The binder covers a patch of helices, loops and a short stretch of strand on an RES domain-containing protein from Pectobacteriaceae, where nonpolar side chains lie among polar groups.

Target sequence: MRLYRITKAVWLEAFSGQTGVSFLHGARFNQPNTPVLYFSETPAVAMLEMGNYLPSPQLLPASYRLGVYELPDDVPQESITLDMLPEDWQCYPFMPDVQALGSRCLNAGRSLVIWVPTSTVKPFGSMRNALINPLHPALSQLRLIEAIPDFYSHRLFNPVGH

Starting minibinder, 91 residues: MKSIDKLAEALSKAEVSYSDGRIRIKAPNGKILLESGNPNVPYNFTEEEAEELIRLAKAYAKNPTLETLKPVIEALDKAGPDISDVERALD

Co-folded model of the target and the binder:
Amino acid sequence: MRLYRITKAVWLEAFSGQTGVSFLHGARFNQPNTPVLYFSETPAVAMLEMGNYLPSPQLLPASYRLGVYELPDDVPQESITLDMLPEDWQCYPFMPDVQALGSRCLNAGRSLVIWVPTSTVKPFGSMRNALINPLHPALSQLRLIEAIPDFYSHRLFNPVGH
Amino acid sequence: MKSIDKLAEALSKAEVSYSDGRIRIKAPNGKILLESGNPNVPYNFTEEEAEELIRLAKAYAKNPTLETLKPVIEALDKAGPDISDVERALD
Repeated sequence: MRLYRITKAVWLEAFSGQTGVSFLHGARFNQPNTPVLYFSETPAVAMLEMGNYLPSPQLLPASYRLGVYELPDDVPQESITLDMLPEDWQCYPFMPDVQALGSRCLNAGRSLVIWVPTSTVKPFGSMRNALINPLHPALSQLRLIEAIPDFYSHRLFNPVGH
Repeated sequence: MKSIDKLAEALSKAEVSYSDGRIRIKAPNGKILLESGNPNVPYNFTEEEAEELIRLAKAYAKNPTLETLKPVIEALDKAGPDISDVERALD
């Protein structure tokens, strides 16, 4: 299987899950101090989610890459599905109940990959992100296979009125 | 509002402090927005670079355009953080 992440070139192979603000403060699916890596199922989801942070693709610094990663299809994996989530799971700021569920799944150590719905693409559950457990024994099978610069089309998403 | 806009606004009101061997950029409520020298968050900037980032963020706050935002983003990138990580610190 392939997984995708947009980050700075220097972070593409930082797999400890303990080198980011998401570890220190938590994110949607983890409490503070839970080791985790966030990946997208497709490059399109990763590219759309960057739109939550930046008003235009033209502002993305040249240091950023679209990371293409590979895992065997048979690695231990599970899913957090919409029926396991509270009604407002997609809200910001993040919900403590959603963070706790993600951290429980990670800390159980059953799976390398925990599939989660993306909050960015409707209908919800149509597209996924992956939580990677950096403490799982199968982490050594995660490989960066490509680091793509300049991955936004130059015609993509220009804000109206500037 | 995008996360980078929220960060730039917070930085425009921030101040630089030096404590425990670390250079910190703090919001008015005392929350650390960025710090240099934390081994878990390898951001690397000098006091002069921290002051420049704040100066650029103030220029953006005064005239919010993509032209005034771009220098803030480039200075933030040089300082080390991934943009997606810094939003979470604003909670």

All structures and binding effects here are computed, not measured. Each design alters the baseline, the best binder so far, and replaces it only by outperforming it. Changes are always in the binder, and their contact partners in the target.

What happens with p.Asn40Val and p.Asp91Val, where loop residue Asn40 grazes target Gln18 and Thr19, and terminal Asp91 hydrogen-bonds to Tyr92?

Prediction: The design outperforms the start in silico and becomes the baseline. Val40 rests on Thr19 and bonds backbone to backbone with Gly20, while Val91 only brushes Tyr92. The closer loop fit may outweigh the lost bond, though neither change is tested alone.

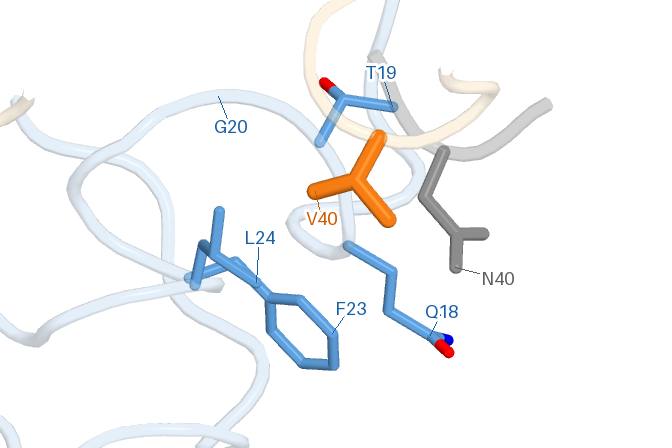
Binder p.Asn40Val near target Thr19 and Gly20, with the old side chain gray, the new one orange and target residues blue. In every panel, a dashed line is a polar contact in that particular model; some don't hold up in repeat predictions, and the text doesn't count them.

How do p.Asp5Glu and p.Ser84Lys fare, when first-helix Asp5 skims target Pro55 and loop residue Ser84 touches Tyr53?

Prediction: Predicted binding is much stronger, and both changes join the baseline. Glu5 settles against Pro55. Lys84 keeps Tyr53, reaches Met50 and hydrogen-bonds to the Ile6 backbone. Longer side chains plausibly fill space the shorter ones leave open.

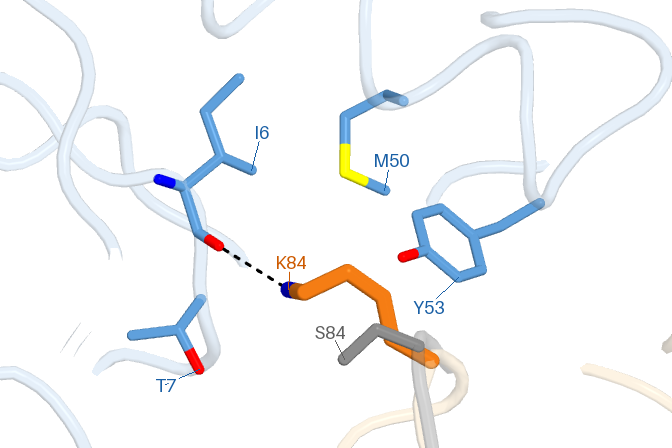
Binder p.Ser84Lys with target Ile6, Met50 and Tyr53.

What about the loop changes p.Asp82Val and p.Asp85Asn? Asp82 hydrogen-bonds to target Thr7 and touches Tyr64, while Asp85 lies against Gly20 and Val21, bonding to the latter's backbone.

Prediction: This design scores far below the baseline. Val82 trades its partners for Lys8, Asn85 keeps only Val21, and binder Gly80 loses its backbone bond to target Trp11. Disrupted hydrogen bonding or lost negative charge could be responsible.

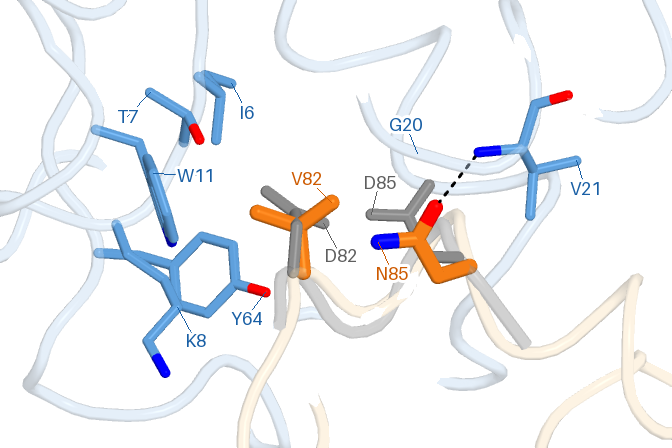
Binder p.Asp82Val and p.Asp85Asn with target Thr7, Lys8 and Val21.

What follows from p.Lys2Ile and p.Lys84Pro? Near the binder's tip, Lys2 bonds to the target's Gly51 backbone and touches Tyr53, Leu54 and Pro55, while Lys84 engages Ile6, Met50 and Tyr53.

Prediction: The pair comes out far behind. Ile2 merely grazes Asn52 and Tyr53, and Pro84 retains only Tyr53. Proline's short ring probably limits its reach.

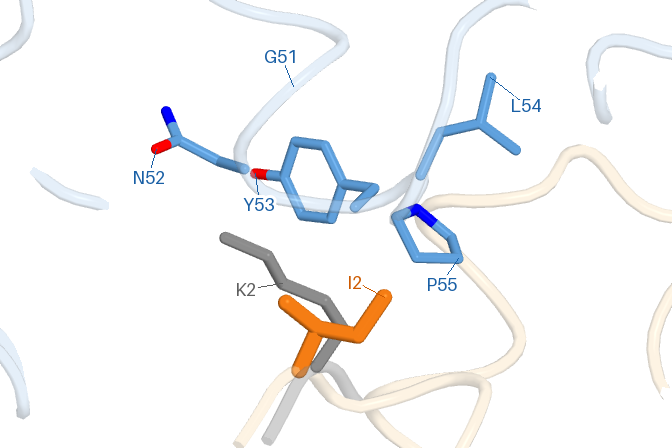
Binder p.Lys2Ile beside target Gly51 through Pro55.

Where do p.Ile83Gly and p.Asp85Ser lead? Loop residue Ile83 nestles against target Leu54 and Tyr64, its backbone bonding to Tyr64, and Asp85 meets Gly20 and Val21.

Prediction: Modelled binding is much weaker. Gly83 keeps just the backbone bond, and Ser85 touches Val21 without bonding. Glycine likely leaves a nonpolar gap and loosens the loop, although serine may share the cost.

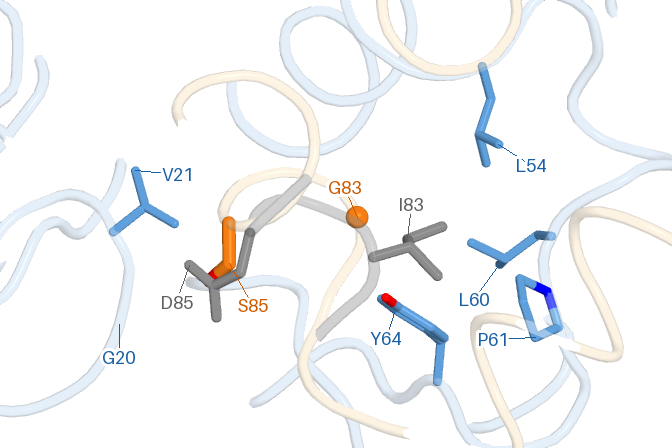
Binder p.Ile83Gly and p.Asp85Ser with target Val21, Leu54 and Tyr64.

What if p.Lys84Ile replaces the lysine contacting target Ile6, Met50 and Tyr53, and p.Glu87Met the fourth-helix glutamate touching Val21 and hydrogen-bonding to Tyr92?

Prediction: The design is about level with the baseline, which stays. Ile84 contacts Met50, Tyr53 and Tyr64, and Met87 meets Tyr53. Added nonpolar contact may offset the lost hydrogen bonds.

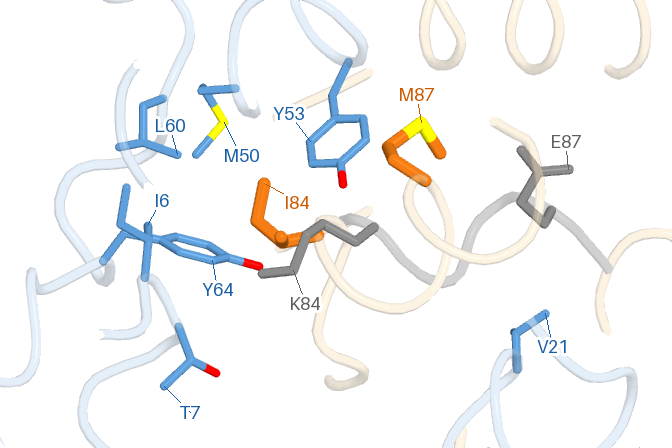
Binder p.Lys84Ile and p.Glu87Met with target Met50, Tyr53 and Tyr64.

How do p.Val40Gln and p.Ile73Tyr compare, given that Val40 meets target Thr19 and Gly20, and third-helix Ile73 rests on Leu59 and Pro61?

Prediction: They underperform heavily in silico. The binder cannot be placed reliably on the target, so contacts offer no explanation.

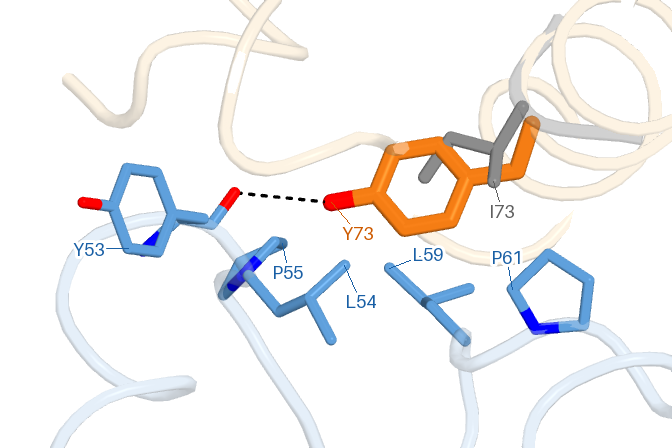
Binder p.Ile73Tyr with target Leu59 and Pro61.

And p.Pro39Glu with p.Ile73Ser, where loop residue Pro39 brushes target Thr19 and Ile73 covers Leu59 and Pro61?

Prediction: Computed binding is far weaker. Glu39 finds no lasting partner, and Ser73 exchanges the nonpolar contacts for a hydrogen bond to the Leu59 backbone. A small polar group probably fits this greasy patch poorly, though its effect is not isolated.

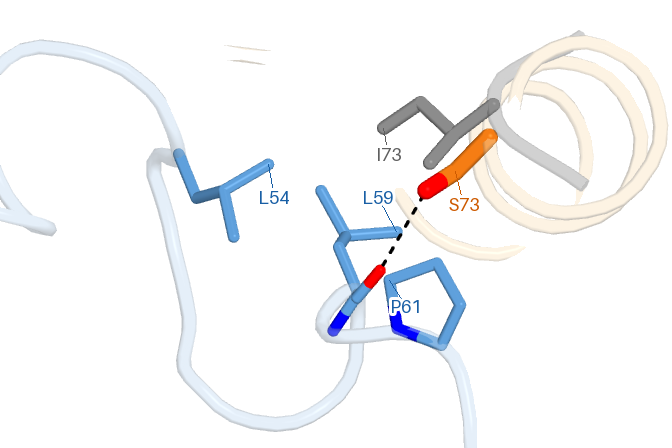
Binder p.Ile73Ser with target Leu54, Leu59 and Pro61.

What comes of p.Lys2Pro and p.Lys84Gln, when Lys2 contacts target Gly51 and Tyr53 through Pro55, and Lys84 contacts Ile6, Met50 and Tyr53?

Prediction: The result is roughly a tie, and neither change is kept. Pro2 loses the Gly51 bond but holds the rest, while Gln84 reproduces lysine's contacts. Neither position appears to need a positive charge.

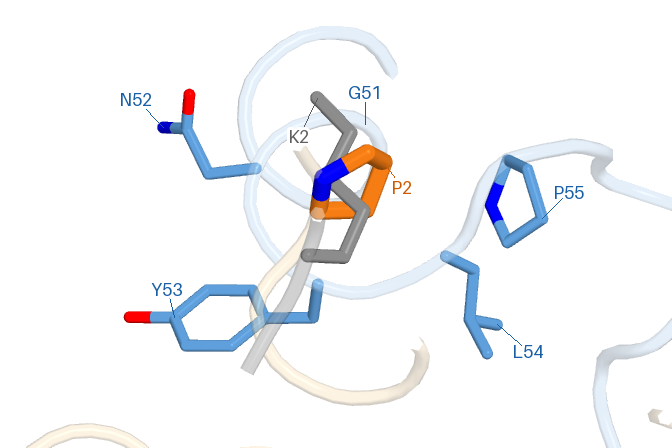
Binder p.Lys2Pro with target Tyr53, Leu54 and Pro55.

What do p.Asp82Asn and p.Ile83Val do, where Asp82 meets target Thr7 and Tyr64, and Ile83 meets Leu54 and Tyr64?

Prediction: The design scores below the baseline. Both residues keep those partners, and Asn82 adds a hydrogen bond to Tyr64, so direct contacts explain little. Binder Gly80 loses target Trp11 and binder Asp85 loses target Gly20, suggesting a shifted loop.

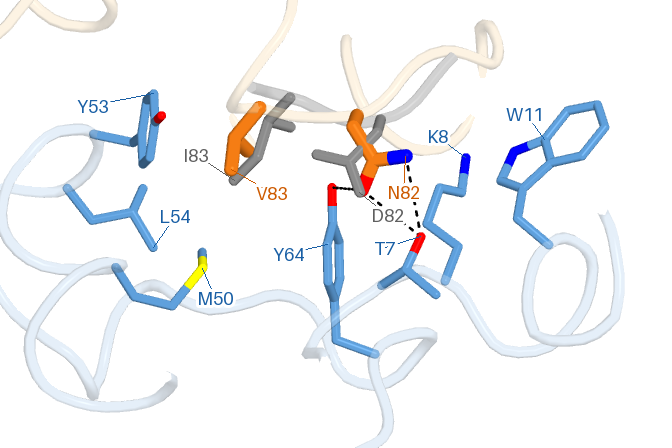
Binder p.Asp82Asn and p.Ile83Val with target Thr7, Leu54 and Tyr64.

How about p.Asp77Phe and p.Ile83Trp? Third-helix Asp77 forms a salt bridge and backbone bond with target Lys8, hydrogen-bonds to Ser63 and touches Pro61, while Ile83 meets Leu54 and Tyr64.

Prediction: This pair falls far behind. Phe77 touches Pro61 and Tyr64 and keeps the backbone bond, but forfeits the salt bridge and Ser63. Trp83 leaves Leu54 for Met50 and Tyr53, keeping Tyr64. Aromatic bulk seemingly cannot replace what is lost.

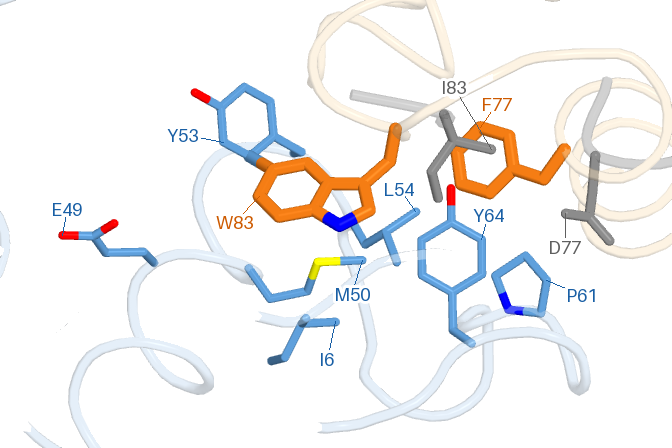
Binder p.Asp77Phe and p.Ile83Trp with target Met50, Pro61 and Tyr64.

What results from p.Glu5Trp and p.Asp82Tyr, with Glu5 lying on target Pro55 and Asp82 engaging Thr7 and Tyr64?

Prediction: Expected binding is much weaker. Trp5 stays on Pro55. Tyr82 touches Thr7, Met50 and Tyr64 but bonds to the Ile6 backbone instead of Thr7. Binder Lys84 loses its own Ile6 bond, so the ring may be crowding it.

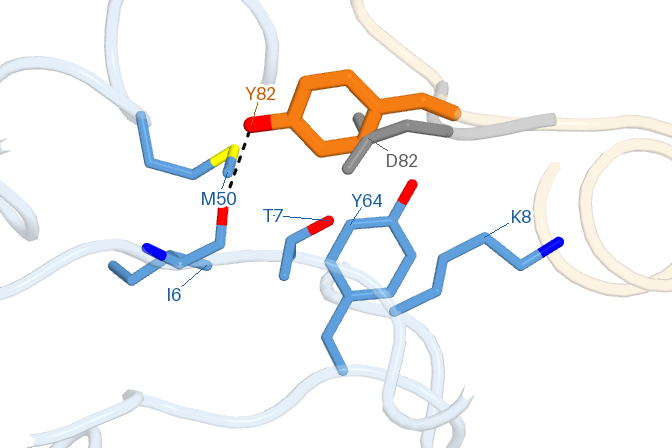
Binder p.Asp82Tyr with target Ile6, Thr7 and Met50.

How does p.Ile83Trp fare alongside p.Asp85Leu, where Ile83 contacts target Leu54 and Tyr64, and Asp85 contacts Gly20 and Val21?

Prediction: The design underperforms in silico. Trp83 spreads across Tyr53, Leu54, Pro61 and Tyr64, hydrogen-bonding to the last, while Leu85 touches Val21 without bonding. Broader contact apparently does not repay lost bonds, including binder Gly80's to target Trp11.

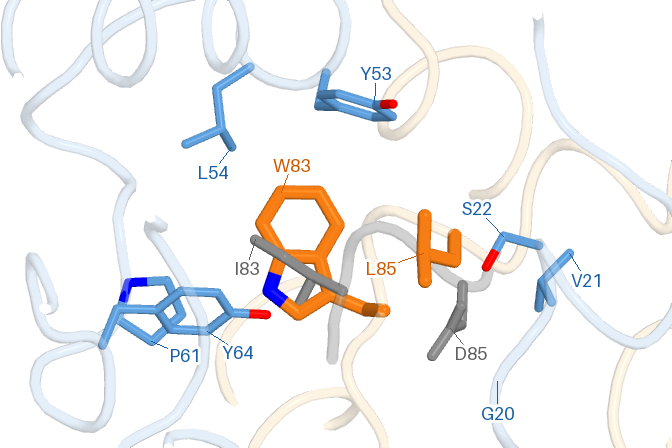
Binder p.Ile83Trp and p.Asp85Leu with target Val21, Leu54 and Tyr64.

What if p.Asp82Ser and p.Glu87Asp shorten the side chains that hydrogen-bond to target Thr7 and Tyr92, respectively?

Prediction: They come out behind. Ser82 only skims Tyr64, and Asp87 rests on Tyr53. Both bonds disappear, probably for lack of reach.

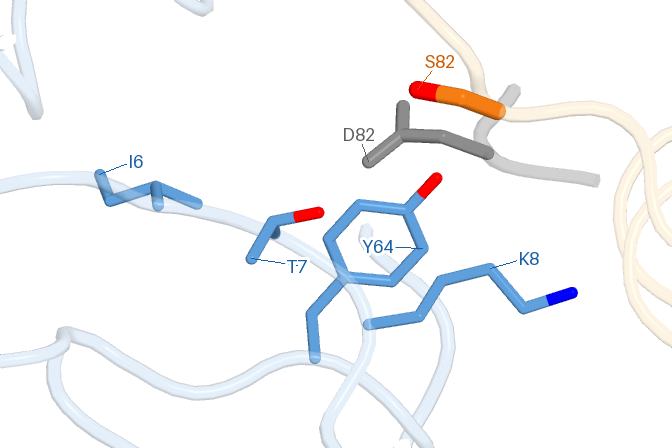
Binder p.Asp82Ser with target Thr7 and Tyr64.

What of p.Lys2Ile with p.Pro71Ala, when Lys2 contacts target Gly51 and Tyr53 through Pro55, and third-helix Pro71 has no consistent partner?

Prediction: Modelled binding is weaker. Ile2 leaves that stretch and just brushes Tyr92, Ala71 remains unengaged, and binder Leu66 and Leu69 lose target Pro55. A displaced tip or an altered helix could explain it.

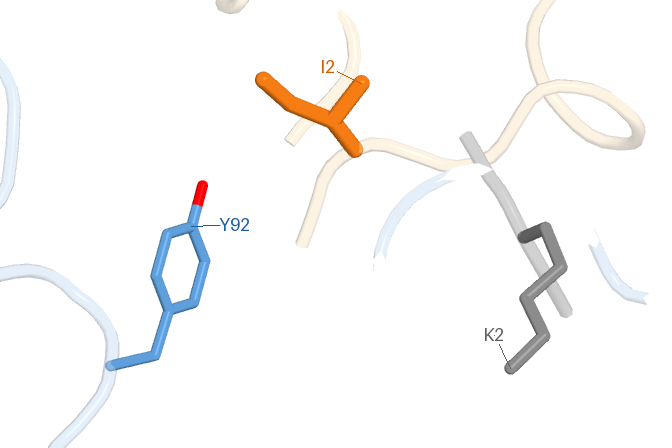
Binder p.Lys2Ile near target Tyr92, with the old binder overlaid on the new pose.

Where do p.Lys2Val and p.Lys84Pro land, replacing the lysine on target Gly51 and Tyr53 through Pro55, and the one on Ile6, Met50 and Tyr53?

Prediction: They score far below the baseline. Val2 loses only Gly51, as Pro2 does in the tied design, while Pro84 loses Ile6 and Met50. That makes Pro84 the likelier cause.

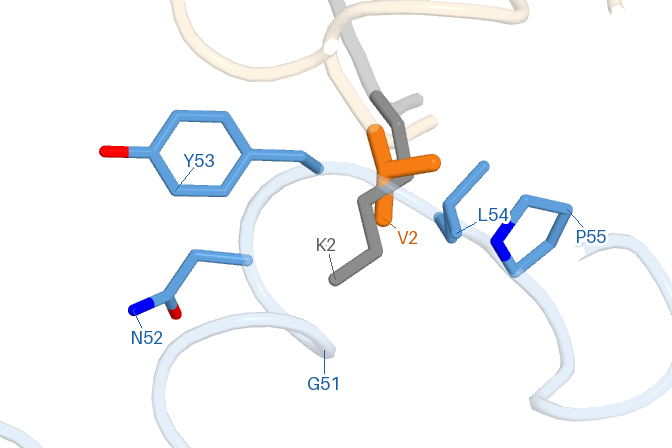
Binder p.Lys2Val beside target Gly51 through Pro55.

What happens with p.Ile73Phe and p.Gly80Trp, where Ile73 covers target Leu59 and Pro61, and loop residue Gly80 bonds through its backbone to Lys8 and Trp11?

Prediction: The design underperforms by a wide margin. Phe73 adds Leu54, but binder Ile83 loses that partner, and Trp80 keeps only the Lys8 bond. Either ring may push the loop out of place.

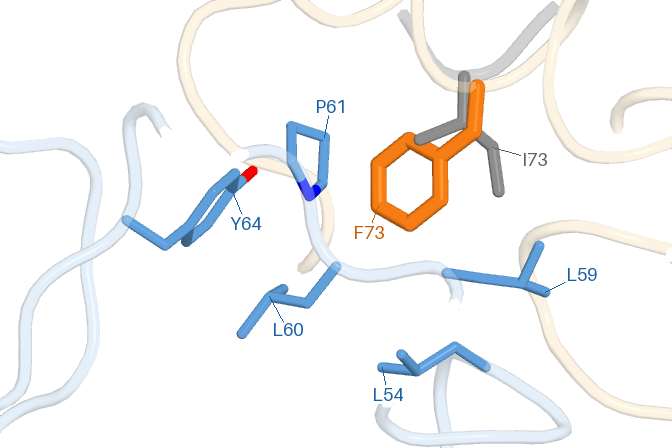
Binder p.Ile73Phe with target Leu54, Leu59 and Pro61.

How do p.Val40Leu and p.Asp77Leu fare, when Val40 meets target Thr19 and Gly20, and Asp77 engages Lys8, Pro61 and Ser63?

Prediction: They come out far behind, with no dependable bound structure to interpret. Leucine cannot form aspartate's salt bridge, which is one possible reason.

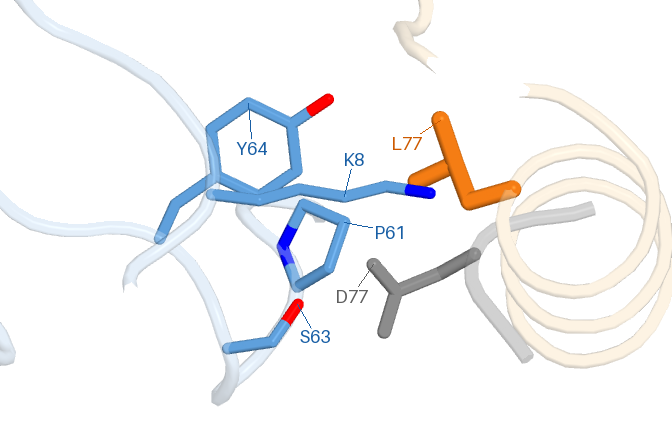
Binder p.Asp77Leu with target Lys8 and Ser63.

The best design overall carries p.Asp5Glu, p.Asn40Val, p.Ser84Lys and p.Asp91Val. It scores far above the start in silico, with a confidently predicted interface.

Final sequence: MKSIEKLAEALSKAEVSYSDGRIRIKAPNGKILLESGNPVVPYNFTEEEAEELIRLAKAYAKNPTLETLKPVIEALDKAGPDIKDVERALV

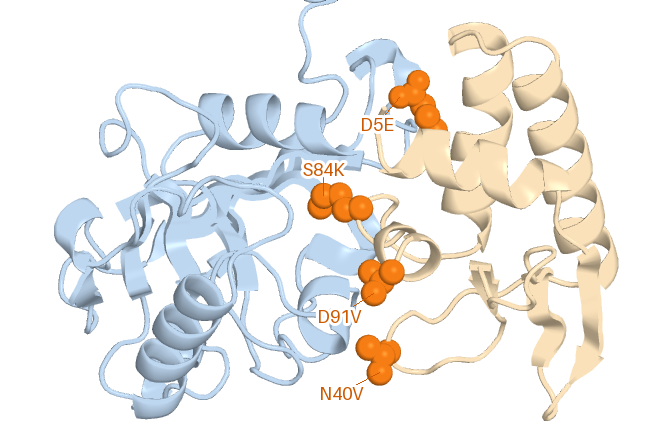
The final complex, with the target pale blue, the binder pale orange and side chains that differ from the start as orange spheres.

What does this target want from a binder? Since changes come in pairs, preferences at single positions are inferences. The predictions favor a closely fitted binder loop: Gly80 bonding to target Lys8 and Trp11, Asp82 to Thr7 and Asp85 to the Val21 backbone, with nonpolar Ile83 against Leu54 and Tyr64. Binder position 84 suits a side chain that reaches target Met50, whether lysine, glutamine or isoleucine.

Elsewhere they favor binder Asp77 opposite target Lys8, medium-sized Ile73 on Leu59 and Pro61, compact Val40 beside Thr19 and Gly20, Glu5 on Pro55, and lysine or proline at position 2 along Tyr53 through Pro55. They disfavor designs that put proline at 84 or isoleucine at 2, replace the aspartates at 77, 82 or 85, or resize the residues at 73, 80 or 83, even when a larger side chain touches more of the target.